# An antibody Fv against a cupin domain, swap by swap

The target is a cupin type-2 domain-containing protein from the TACK group of archaea.

Target sequence: MLSFQLDSLQSKELSKDVLVRLVHGTELTLNYFELKNQDVKIQFHTHPVEHLVVVLEGKLEFIFETQKLILKKKDCLFVPAKTRHTAQVINGPVKALEIYPAAKDEYYNK

Starting Fv: VH: EVQLQQSGAELVKPGASVKLSCTASGFNFTVSVMHWVKQRPEKGLEWIGRILPYNGRSKYDPKFQDKATITADTSSNTAYLQLSSLTSEDTAVYYCAGQEFFALDYWGQGTTLTVSS VL: DIQMTQSPASLSASVGETVTITCRASGNIDGALAWYQQKQGKSPQLLVYNADKLEDGVPSRFSGSGSGTQYSLKINSLQPEDFGSYYCQHSLSSPWTFGGGTKLEIK

Backbone model:
């Protein structure tokens, strides 16, 4: 059994004003991310696996090819595998969780 | 400051076993992923396997499956590599590496293993 | 298992030159690729992760690129401290295989 505190995790600056903190489990990986400024945009990308996003603070707009969704505190979103999207801060700073299959090794092997 | 401190050089006979250690500081060992990497003289890097310290689950490159055993002790922040049935092919430098993020973020200084009759 | 084919195996270049090292994966690794530098007698050090993200403290003359199965490390304006060996590695699935390495010799 593992317990941890999100703000005590080691952070890495992935890009300007984008912080990530990761916890690797057997079945799940958790990414606690922070978008520190109002002008932070995450470029278009895809994920090979489904991601669950949970917003803890602020407002974050997800932009898909077909729609836009705004998430605020306690809003959650499943992003399907291989779905192109980007995100931008609407009301920052944003703190959020991104949870996805830790078995990306096994997912890709299948 | 992150440090991965590896045990000292080993000189062992063929057929023996050896257990190498790697003690971590400066990051949360328990929630990280610990890897072991082999490098023979004039050869490249070979990934041996990895372990999740919090539950002891490990995975190996198939060619090391019957050679190597990776363990971890979260109370001492130490990962171990045990190599069995040693041959001259096991003579190498062995690195531990820590993964906190997306790649092998931290590397130990390496442990030289010499298998000699 | 995914195999990494790295080229060239060795490379000589002068200070100030720009060099490119390539890695090809035997299957799509979806950007799950890292580059490491190993100076003589030292441990490897992470240079690039996620194909194009520069590790903190790595000089901006280093850059990674690529997608799918084709990846490159570019070193602009080579410095004397850049000589050594370079390795790519995928992290898509077990085993996390390395490329064969590139030995970079400065003049």
């Amino acid at each position: 059994m593992l317990s941890f505190q999100l703000d005590s995790l080691q952070s890495k600056e992935l890009s300007k004003d984008v912080l990530v903190r990761l916890v690797h489990g057997t079945e799940l990986t958790l990414n606690y991310f922070e978008l520190k400024n109002q002008d932070v945009k995450i470029q278009f990308h895809t994920h090979p696996v489904e991601h669950l996003v949970v917003v803890l603070e602020g407002k974050l707009e997800f932009i898909f090819e077909t729609q836009k969704l705004i998430l605020k505190k306690k809003d959650c979103l499943f992003v399907p595998a291989k779905t192109r999207h980007t995100a931008q801060v609407i009301n920052g700073p944003v703190k959020a969780l991104e949870i996805y299959p830790a078995a990306k090794d096994e997912y890709y092997n299948k | 400051e992150v440090q991965l401190q590896q045990s000292g050089a080993e000189l062992v006979k063929p057929g023996a076993s050896v257990k190498l250690s790697c003690t971590a500081s400066g990051f949360n060992f328990t929630v990280s992923v610990m890897h072991w990497v082999k490098q023979r003289p004039e050869k490249g890097l070979e990934w041996i396997g990895r372990i999740l310290p919090y539950n002891g689950r490990s995975k190996y490159d198939p060619k090391f499956q019957d050679k190597a055993t990776i363990t971890a002790d979260t109370s001492s922040n130490t990962a171990y590599l045990q190599l069995s049935s040693l041959t001259s092919e096991d003579t190498a430098v062995y690195y531990c590496a820590g993964q906190e993020f997306f790649a092998l973020d931290y590397w130990g200084q390496g442990t030289t293993l010499t298998v000699s009759s | 298992d995914i195999q990494m084919t790295q080229s060239p195996a060795s490379l000589s270049a002068s200070v100030g030159e720009t060099v490119t090292i390539t890695c090809r994966a035997s299957g799509n690794i979806d950007g799950a690729l890292a580059w490491y530098q190993q100076k003589q007698g030292k441990s490897p050090q992470l240079l690039v992760y996620n194909a194009d993200k520069l590790e903190d403290g790595v000089p901006s003359r280093f850059s990674g690129s690529g997608s799918g199965t084709q990846y490159s490390l570019k070193i602009n304006s080579l410095q004397p401290e850049d000589f050594g060996s370079y390795y790519c590695q995928h992290s898509l699935s077990s085993p996390w295989t390395f490329g064969g390495g590139t030995k970079l010799e400065i003049k």

The structures here are computed, and every statement about binding is a prediction from a modelled interface rather than a measurement. Antibody residues carry HC or LC for heavy or light chain, unprefixed residues belong to the target, and numbering is sequential along each chain.

The starting Fv sits mostly on its heavy chain. In CDR-H3, HC Phe101 lies across target Gln10, Ser11, Lys12 and Leu22, with HC Phe102 beside it on Val20 and Leu22. CDR-H1 meets Leu2 and His24, while CDR-H2 gathers around Thr26 and forms salt bridges to Asp105 and Glu106. The light chain covers Lys12 and Leu14 and reaches Tyr108 through CDR-L3. This is our first parent, the design on which each step is built and against which it is judged until a better one replaces it.

## 1. HC Y54R, HC R57K, LC D30T

With these three swaps, predicted binding goes down sharply. In the parent, HC Tyr54 rests on Leu2 and Gly25 and hydrogen-bonds to the Thr26 backbone, HC Arg57 leans on Thr26, and LC Asp30 grazes Pro48. The variant has no reliable pose. A charge replacing a ring beside Leu2 is a plausible cause, but the swaps cannot be separated. The parent stays.

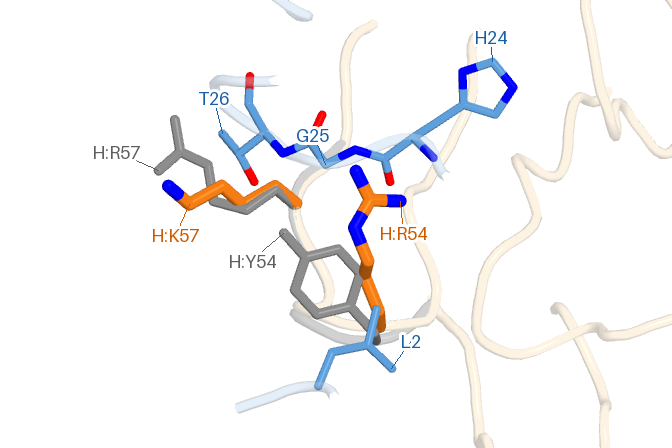
HC Y54R and HC R57K overlaid on the parent's pose near Leu2, His24, Gly25 and Thr26, with old side chains gray, new ones orange and target residues blue. Dashes in these pictures mark polar contacts in a single prediction; the text goes by what most predictions agree on, which may be fewer bonds.

## 2. HC V31G, HC E100F, LC Y49N

Modelled engagement of the target wanes steeply, and the variant is dropped. HC Val31 normally touches Leu2, HC Glu100 meets Gln10 and bonds through its backbone to His24, and framework LC Tyr49 covers Lys12 and Leu14. Two swaps remove packing surface and one adds bulk, but the variant cannot be placed confidently enough to see what gives way.

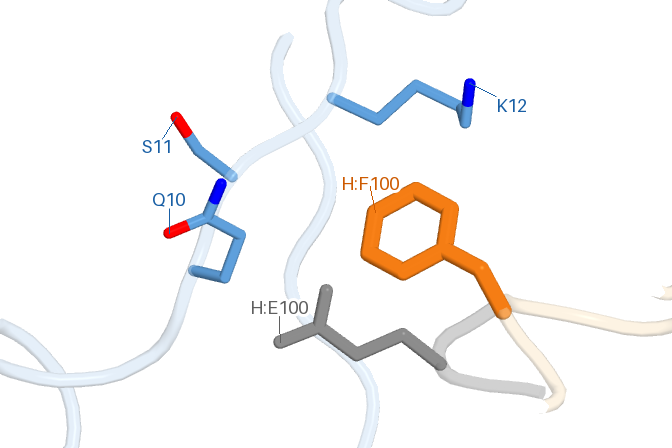
HC E100F overlaid on the parent's pose beside target Gln10, Ser11 and Lys12.

## 3. HC F101L

This variant's predicted binding falls far below the parent's, so phenylalanine stays. Its ring spans the surface from Gln10 to Leu22 while its backbone bonds to His24. With leucine, no dependable pose emerges. Since the swap comes alone, I infer that hydrophobicity is not enough here and that the site needs a broad, flat side chain.

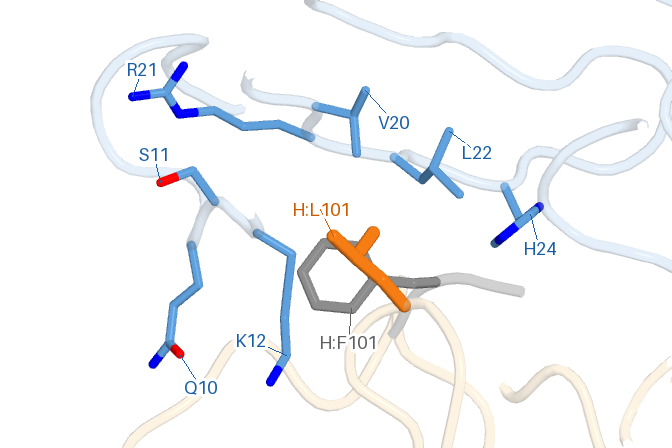
HC F101L among target Gln10, Ser11, Lys12, Leu22 and His24.

## 4. HC Y106W

Here computed binding stays put. HC Tyr106, at the end of CDR-H3, only brushes Gln10, and tryptophan finds no lasting contact. Elsewhere the salt bridge from HC Arg50 to target Asp105 disappears, which suggests that it contributes little. The swap is not kept.

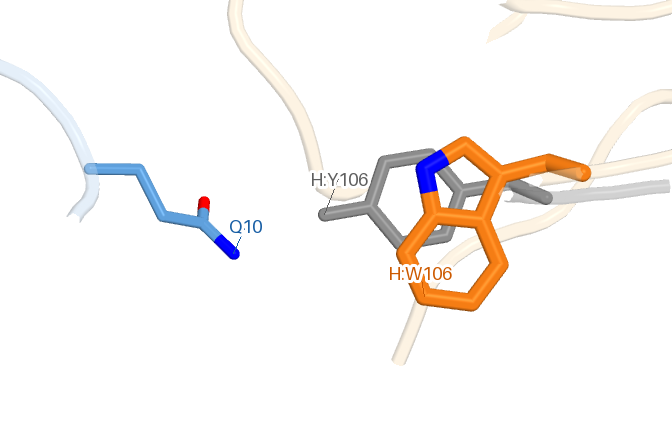
HC Y106W beside target Gln10.

## 5. LC D30Y, LC L92I, LC S93V

Predicted engagement intensifies, and this variant becomes the parent. In CDR-L1, LC Tyr30 settles onto Pro48, which the aspartate hardly reached. In CDR-L3, LC Ile92 gives up the leucine's packing on Tyr108 and skims Pro48 and Ala103. LC Val93 brushes Ala103, Lys104 and Asp105, where serine brushed only the last. Aromatic rings pack well against proline, so the tyrosine is an attractive explanation, but the gain belongs to the trio.

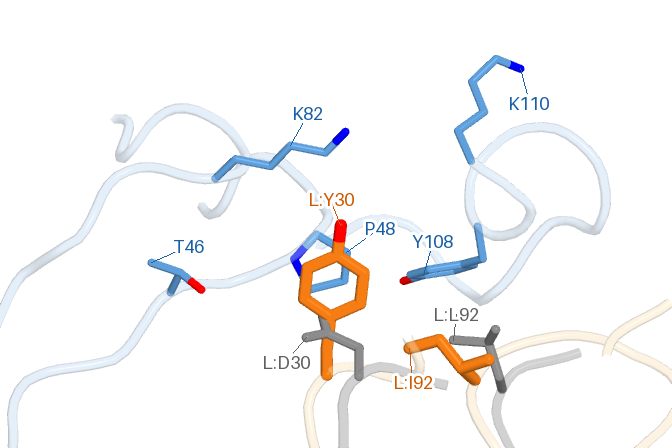
LC D30Y and LC L92I with target Thr46, Pro48, Lys82, Tyr108 and Lys110.

## 6. HC M34L

The variant's expected binding parallels the parent's. Neither methionine nor leucine at this CDR-H1 position holds a contact with the target, so a conservative exchange has little to act on. Methionine stays.

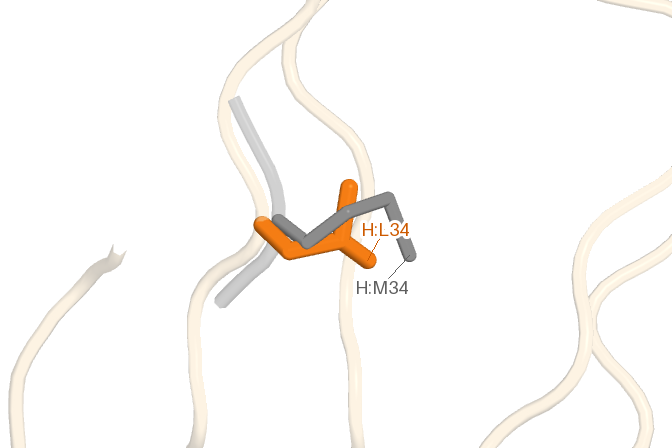
HC M34L, with no target residue near enough to draw.

## 7. HC V31I

With this swap, predicted binding goes up, and it is carried forward. Both side chains sit against Leu2, and isoleucine's extra carbon probably fills that hydrophobic contact better. LC Ile92 also closes onto Pro48, so a small shift of the whole Fv may contribute.

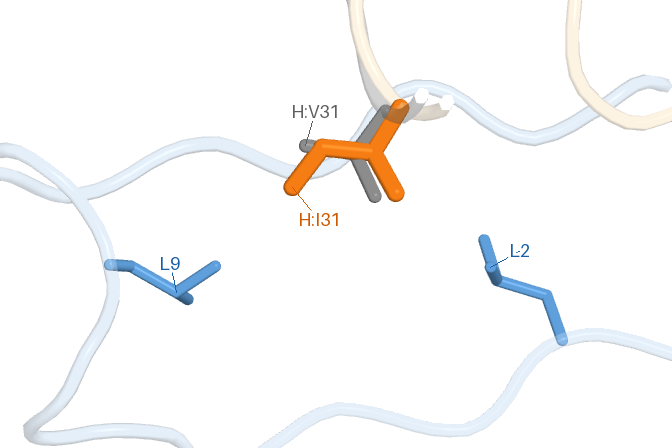
HC V31I near target Leu2 and Leu9.

## 8. LC S94D

Modelled engagement strengthens, giving a new parent. LC Ser94 in CDR-L3 rests against target Glu106, whereas the aspartate lies close to target Asp105. Like charges should repel, so the local contacts do not explain the gain. LC Tyr30 does pick up Thr46, and the benefit may be indirect.

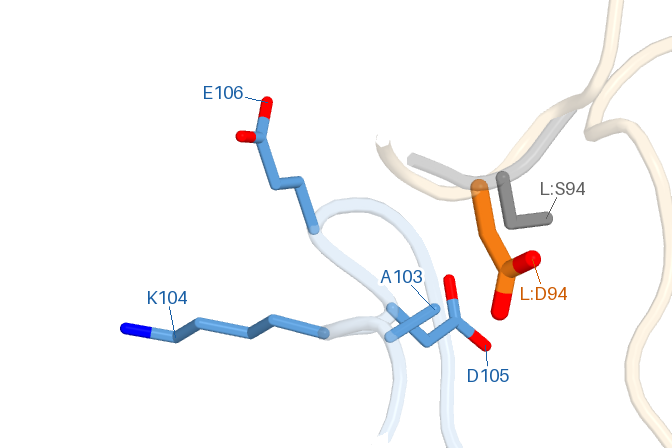
LC S94D beside target Ala103, Lys104, Asp105 and Glu106.

## 9. HC L52H, HC K59F, LC E55D

Predicted binding roughly matches that of the parent, which stays. HC Leu52 covers Gly25 and Thr26, while histidine meets His24 and Thr26 and bonds to the His24 backbone. HC Phe59 trades the lysine's contacts with Asp105 and Tyr108 for Thr26 and Lys104, and LC Asp55 preserves the salt bridge to Lys12. Meanwhile HC Arg57 pairs with Glu27 but approaches the like-charged Lys104. Gains and costs may simply cancel.

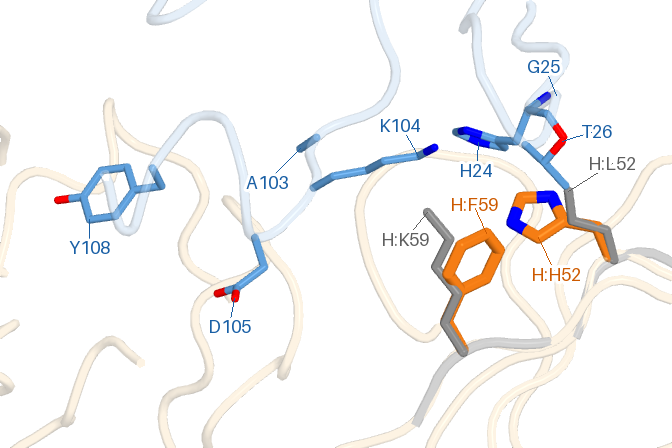
HC L52H and HC K59F with target His24, Gly25, Thr26, Lys104, Asp105 and Tyr108.

## 10. HC Y54T

Computed binding goes down a long way, and tyrosine stays. The ring lies against Leu2, which the shorter threonine scarcely reaches. HC Ile31 gains Val23 and a backbone hydrogen bond to His24, and HC Asn55 presses on Thr26, but HC Phe101 loses Leu22. My reading is that the ring both covers Leu2 and helps set how the heavy chain sits.

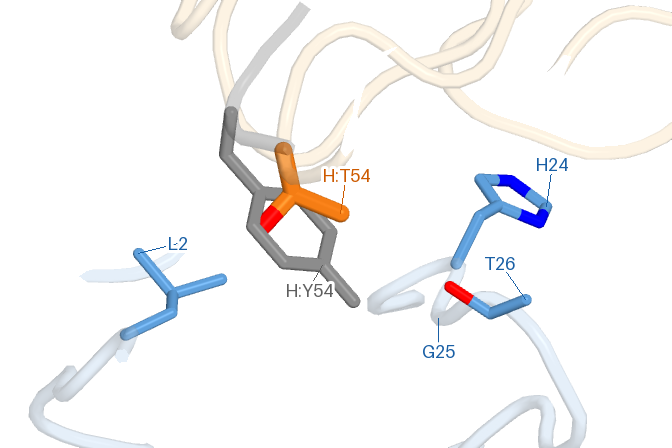
HC Y54T near target Leu2, His24, Gly25 and Thr26.

## 11. HC N28T, HC L52H, LC A32K

Engagement wanes in the prediction, and none of these is kept. HC His52 retains the leucine's contacts with Gly25 and Thr26 and adds packing and a hydrogen bond at His24. The other two positions have no steady contact before or after. Other heavy-chain residues actually gain contacts along Val23 to Gly25, so the interface does not account for the loss.

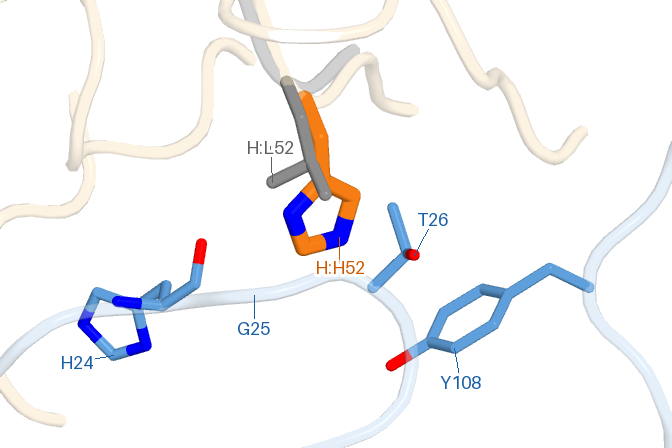
HC L52H with target His24, Gly25, Thr26 and Tyr108.

## 12. HC L52F, HC D105H, LC Y30N

This variant is predicted to underperform the parent by a wide margin and is set aside. In the parent, HC Leu52 sits on Gly25 and Thr26, HC Asp105 grazes Lys12, and LC Tyr30 covers Thr46, His47 and Pro48. No convincing pose survives. Losing the tyrosine ring or crowding Thr26 could be responsible, as could the altered charge in CDR-H3.

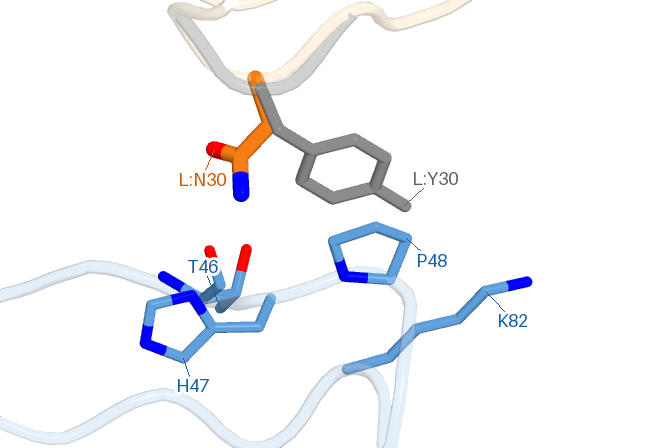
LC Y30N overlaid on the parent's pose near target Thr46, His47, Pro48 and Lys82.

## 13. HC T30Q

With glutamine here, predicted binding holds level. HC Thr30 in CDR-H1 has no stable contact, while the longer side chain reaches Leu2, and LC Ile92 picks up Tyr108. Perhaps a flexible polar group adds little to a leucine that is already covered. The parent stays.

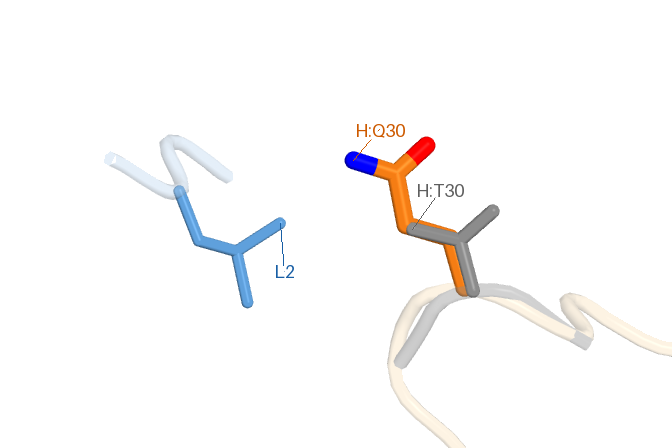
HC T30Q beside target Leu2.

## 14. HC R57N

Modelled engagement persists essentially unchanged, and the swap is not adopted. Asparagine leans on Thr26 as arginine does, suggesting that this CDR-H2 contact needs neither length nor charge. Across the interface, LC Ile92 exchanges Pro48 for Tyr108 and LC Tyr30 lets go of Thr46.

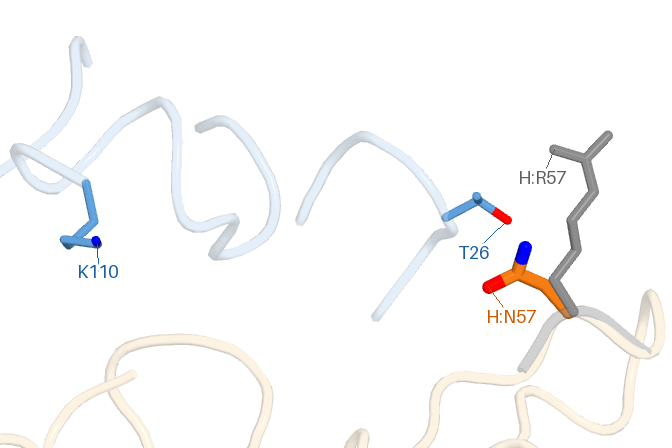
HC R57N with target Thr26 and Lys110.

## 15. HC Y54D, LC Y30S, LC D94Q

The variant's computed binding trails far behind the parent's, so it is discarded. The swaps remove the ring on Leu2, the ring on Thr46 to Pro48, and the charge near target Asp105, leaving no trustworthy pose. Small polar groups are probably poor substitutes for those rings, in line with step 10, though no swap is isolated here.

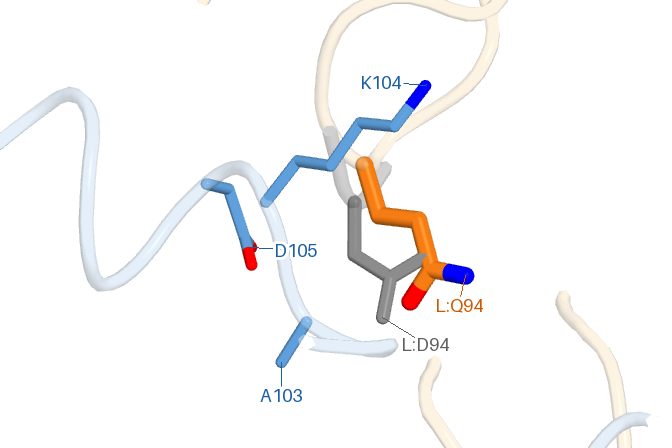
LC D94Q near target Ala103, Lys104 and Asp105.

## 16. HC F101Q, LC K53M, LC E55W

Predicted binding drops heavily with these swaps, and the parent stands. They remove the central ring of HC Phe101, alter LC Lys53 where it lies on Leu14, and take away the LC Glu55 salt bridge to Lys12. The variant cannot be placed reliably. Step 3 suggests that losing the ring could suffice, so we learn little about the CDR-L2 swaps.

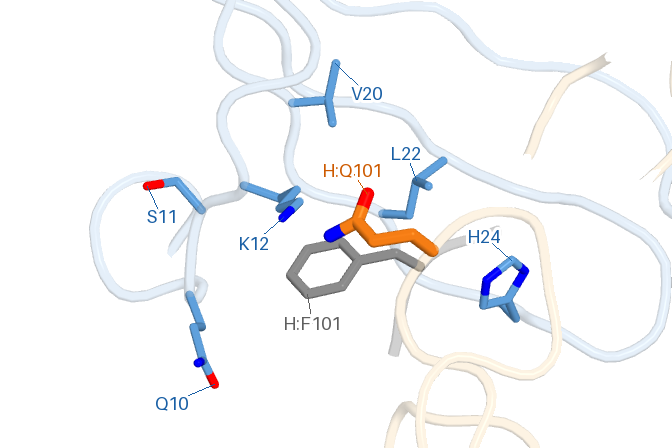
HC F101Q among target Gln10, Ser11, Lys12, Val20, Leu22 and His24.

## 17. HC Y54F

Expected engagement remains about the same, and the parent is retained. Phenylalanine keeps the tyrosine's contact with Leu2 and also meets Gly25. Set beside the threonine result, this argues that the ring matters and the hydroxyl is dispensable.

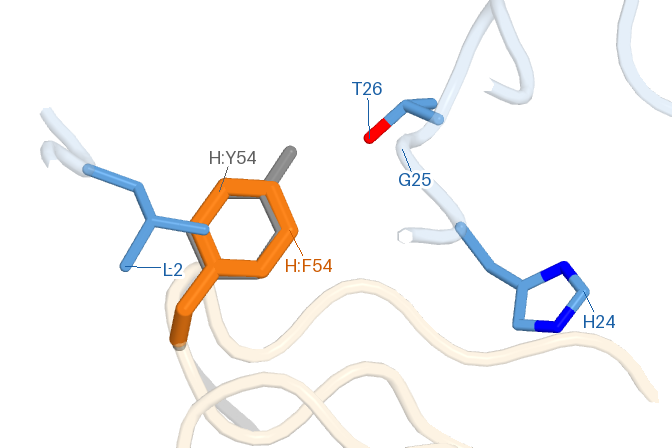
HC Y54F near target Leu2, His24, Gly25 and Thr26.

## The best design and what the target wants

The best design is the parent from step 8, carrying HC V31I with LC D30Y, L92I, S93V and S94D. Its predicted binding is far better than the starting Fv's, and its modelled interface is moderately confident.

Final Fv: VH: EVQLQQSGAELVKPGASVKLSCTASGFNFTISVMHWVKQRPEKGLEWIGRILPYNGRSKYDPKFQDKATITADTSSNTAYLQLSSLTSEDTAVYYCAGQEFFALDYWGQGTTLTVSS VL: DIQMTQSPASLSASVGETVTITCRASGNIYGALAWYQQKQGKSPQLLVYNADKLEDGVPSRFSGSGSGTQYSLKINSLQPEDFGSYYCQHSIVDPWTFGGGTKLEIK

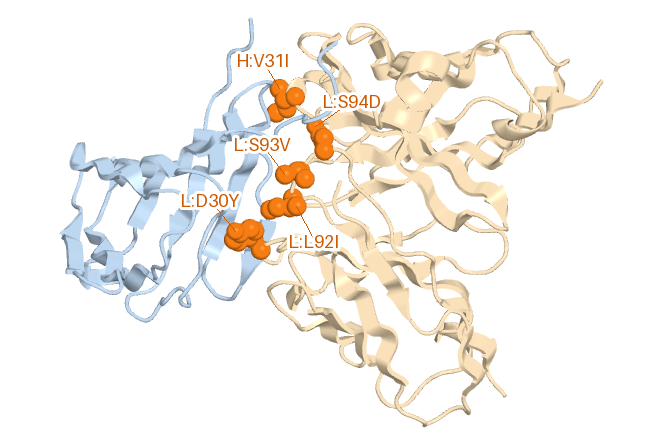
The whole final complex, with the target pale blue, the binder pale orange and side chains that differ from the start as orange spheres.

The predictions favor aromatic rings at two heavy-chain positions: phenylalanine at HC 101, across Gln10 to Lys12 and Leu22, and tyrosine or phenylalanine at HC 54, against Leu2. That same leucine prefers isoleucine to valine at HC 31. On the light chain they favor LC Tyr30 on the Thr46 to Pro48 loop, gained together with LC Ile92 and LC Val93, and aspartate at LC 94 for reasons that remain unclear.

HC Phe102, LC Tyr49 and an acid at LC 55 facing Lys12 look worth keeping, though none is tested alone. HC 30, 34, 57 and 106 tolerate the swaps tried without predicted benefit. The models argue against replacing the interface rings with smaller or charged side chains, and against assuming that an added contact means tighter binding.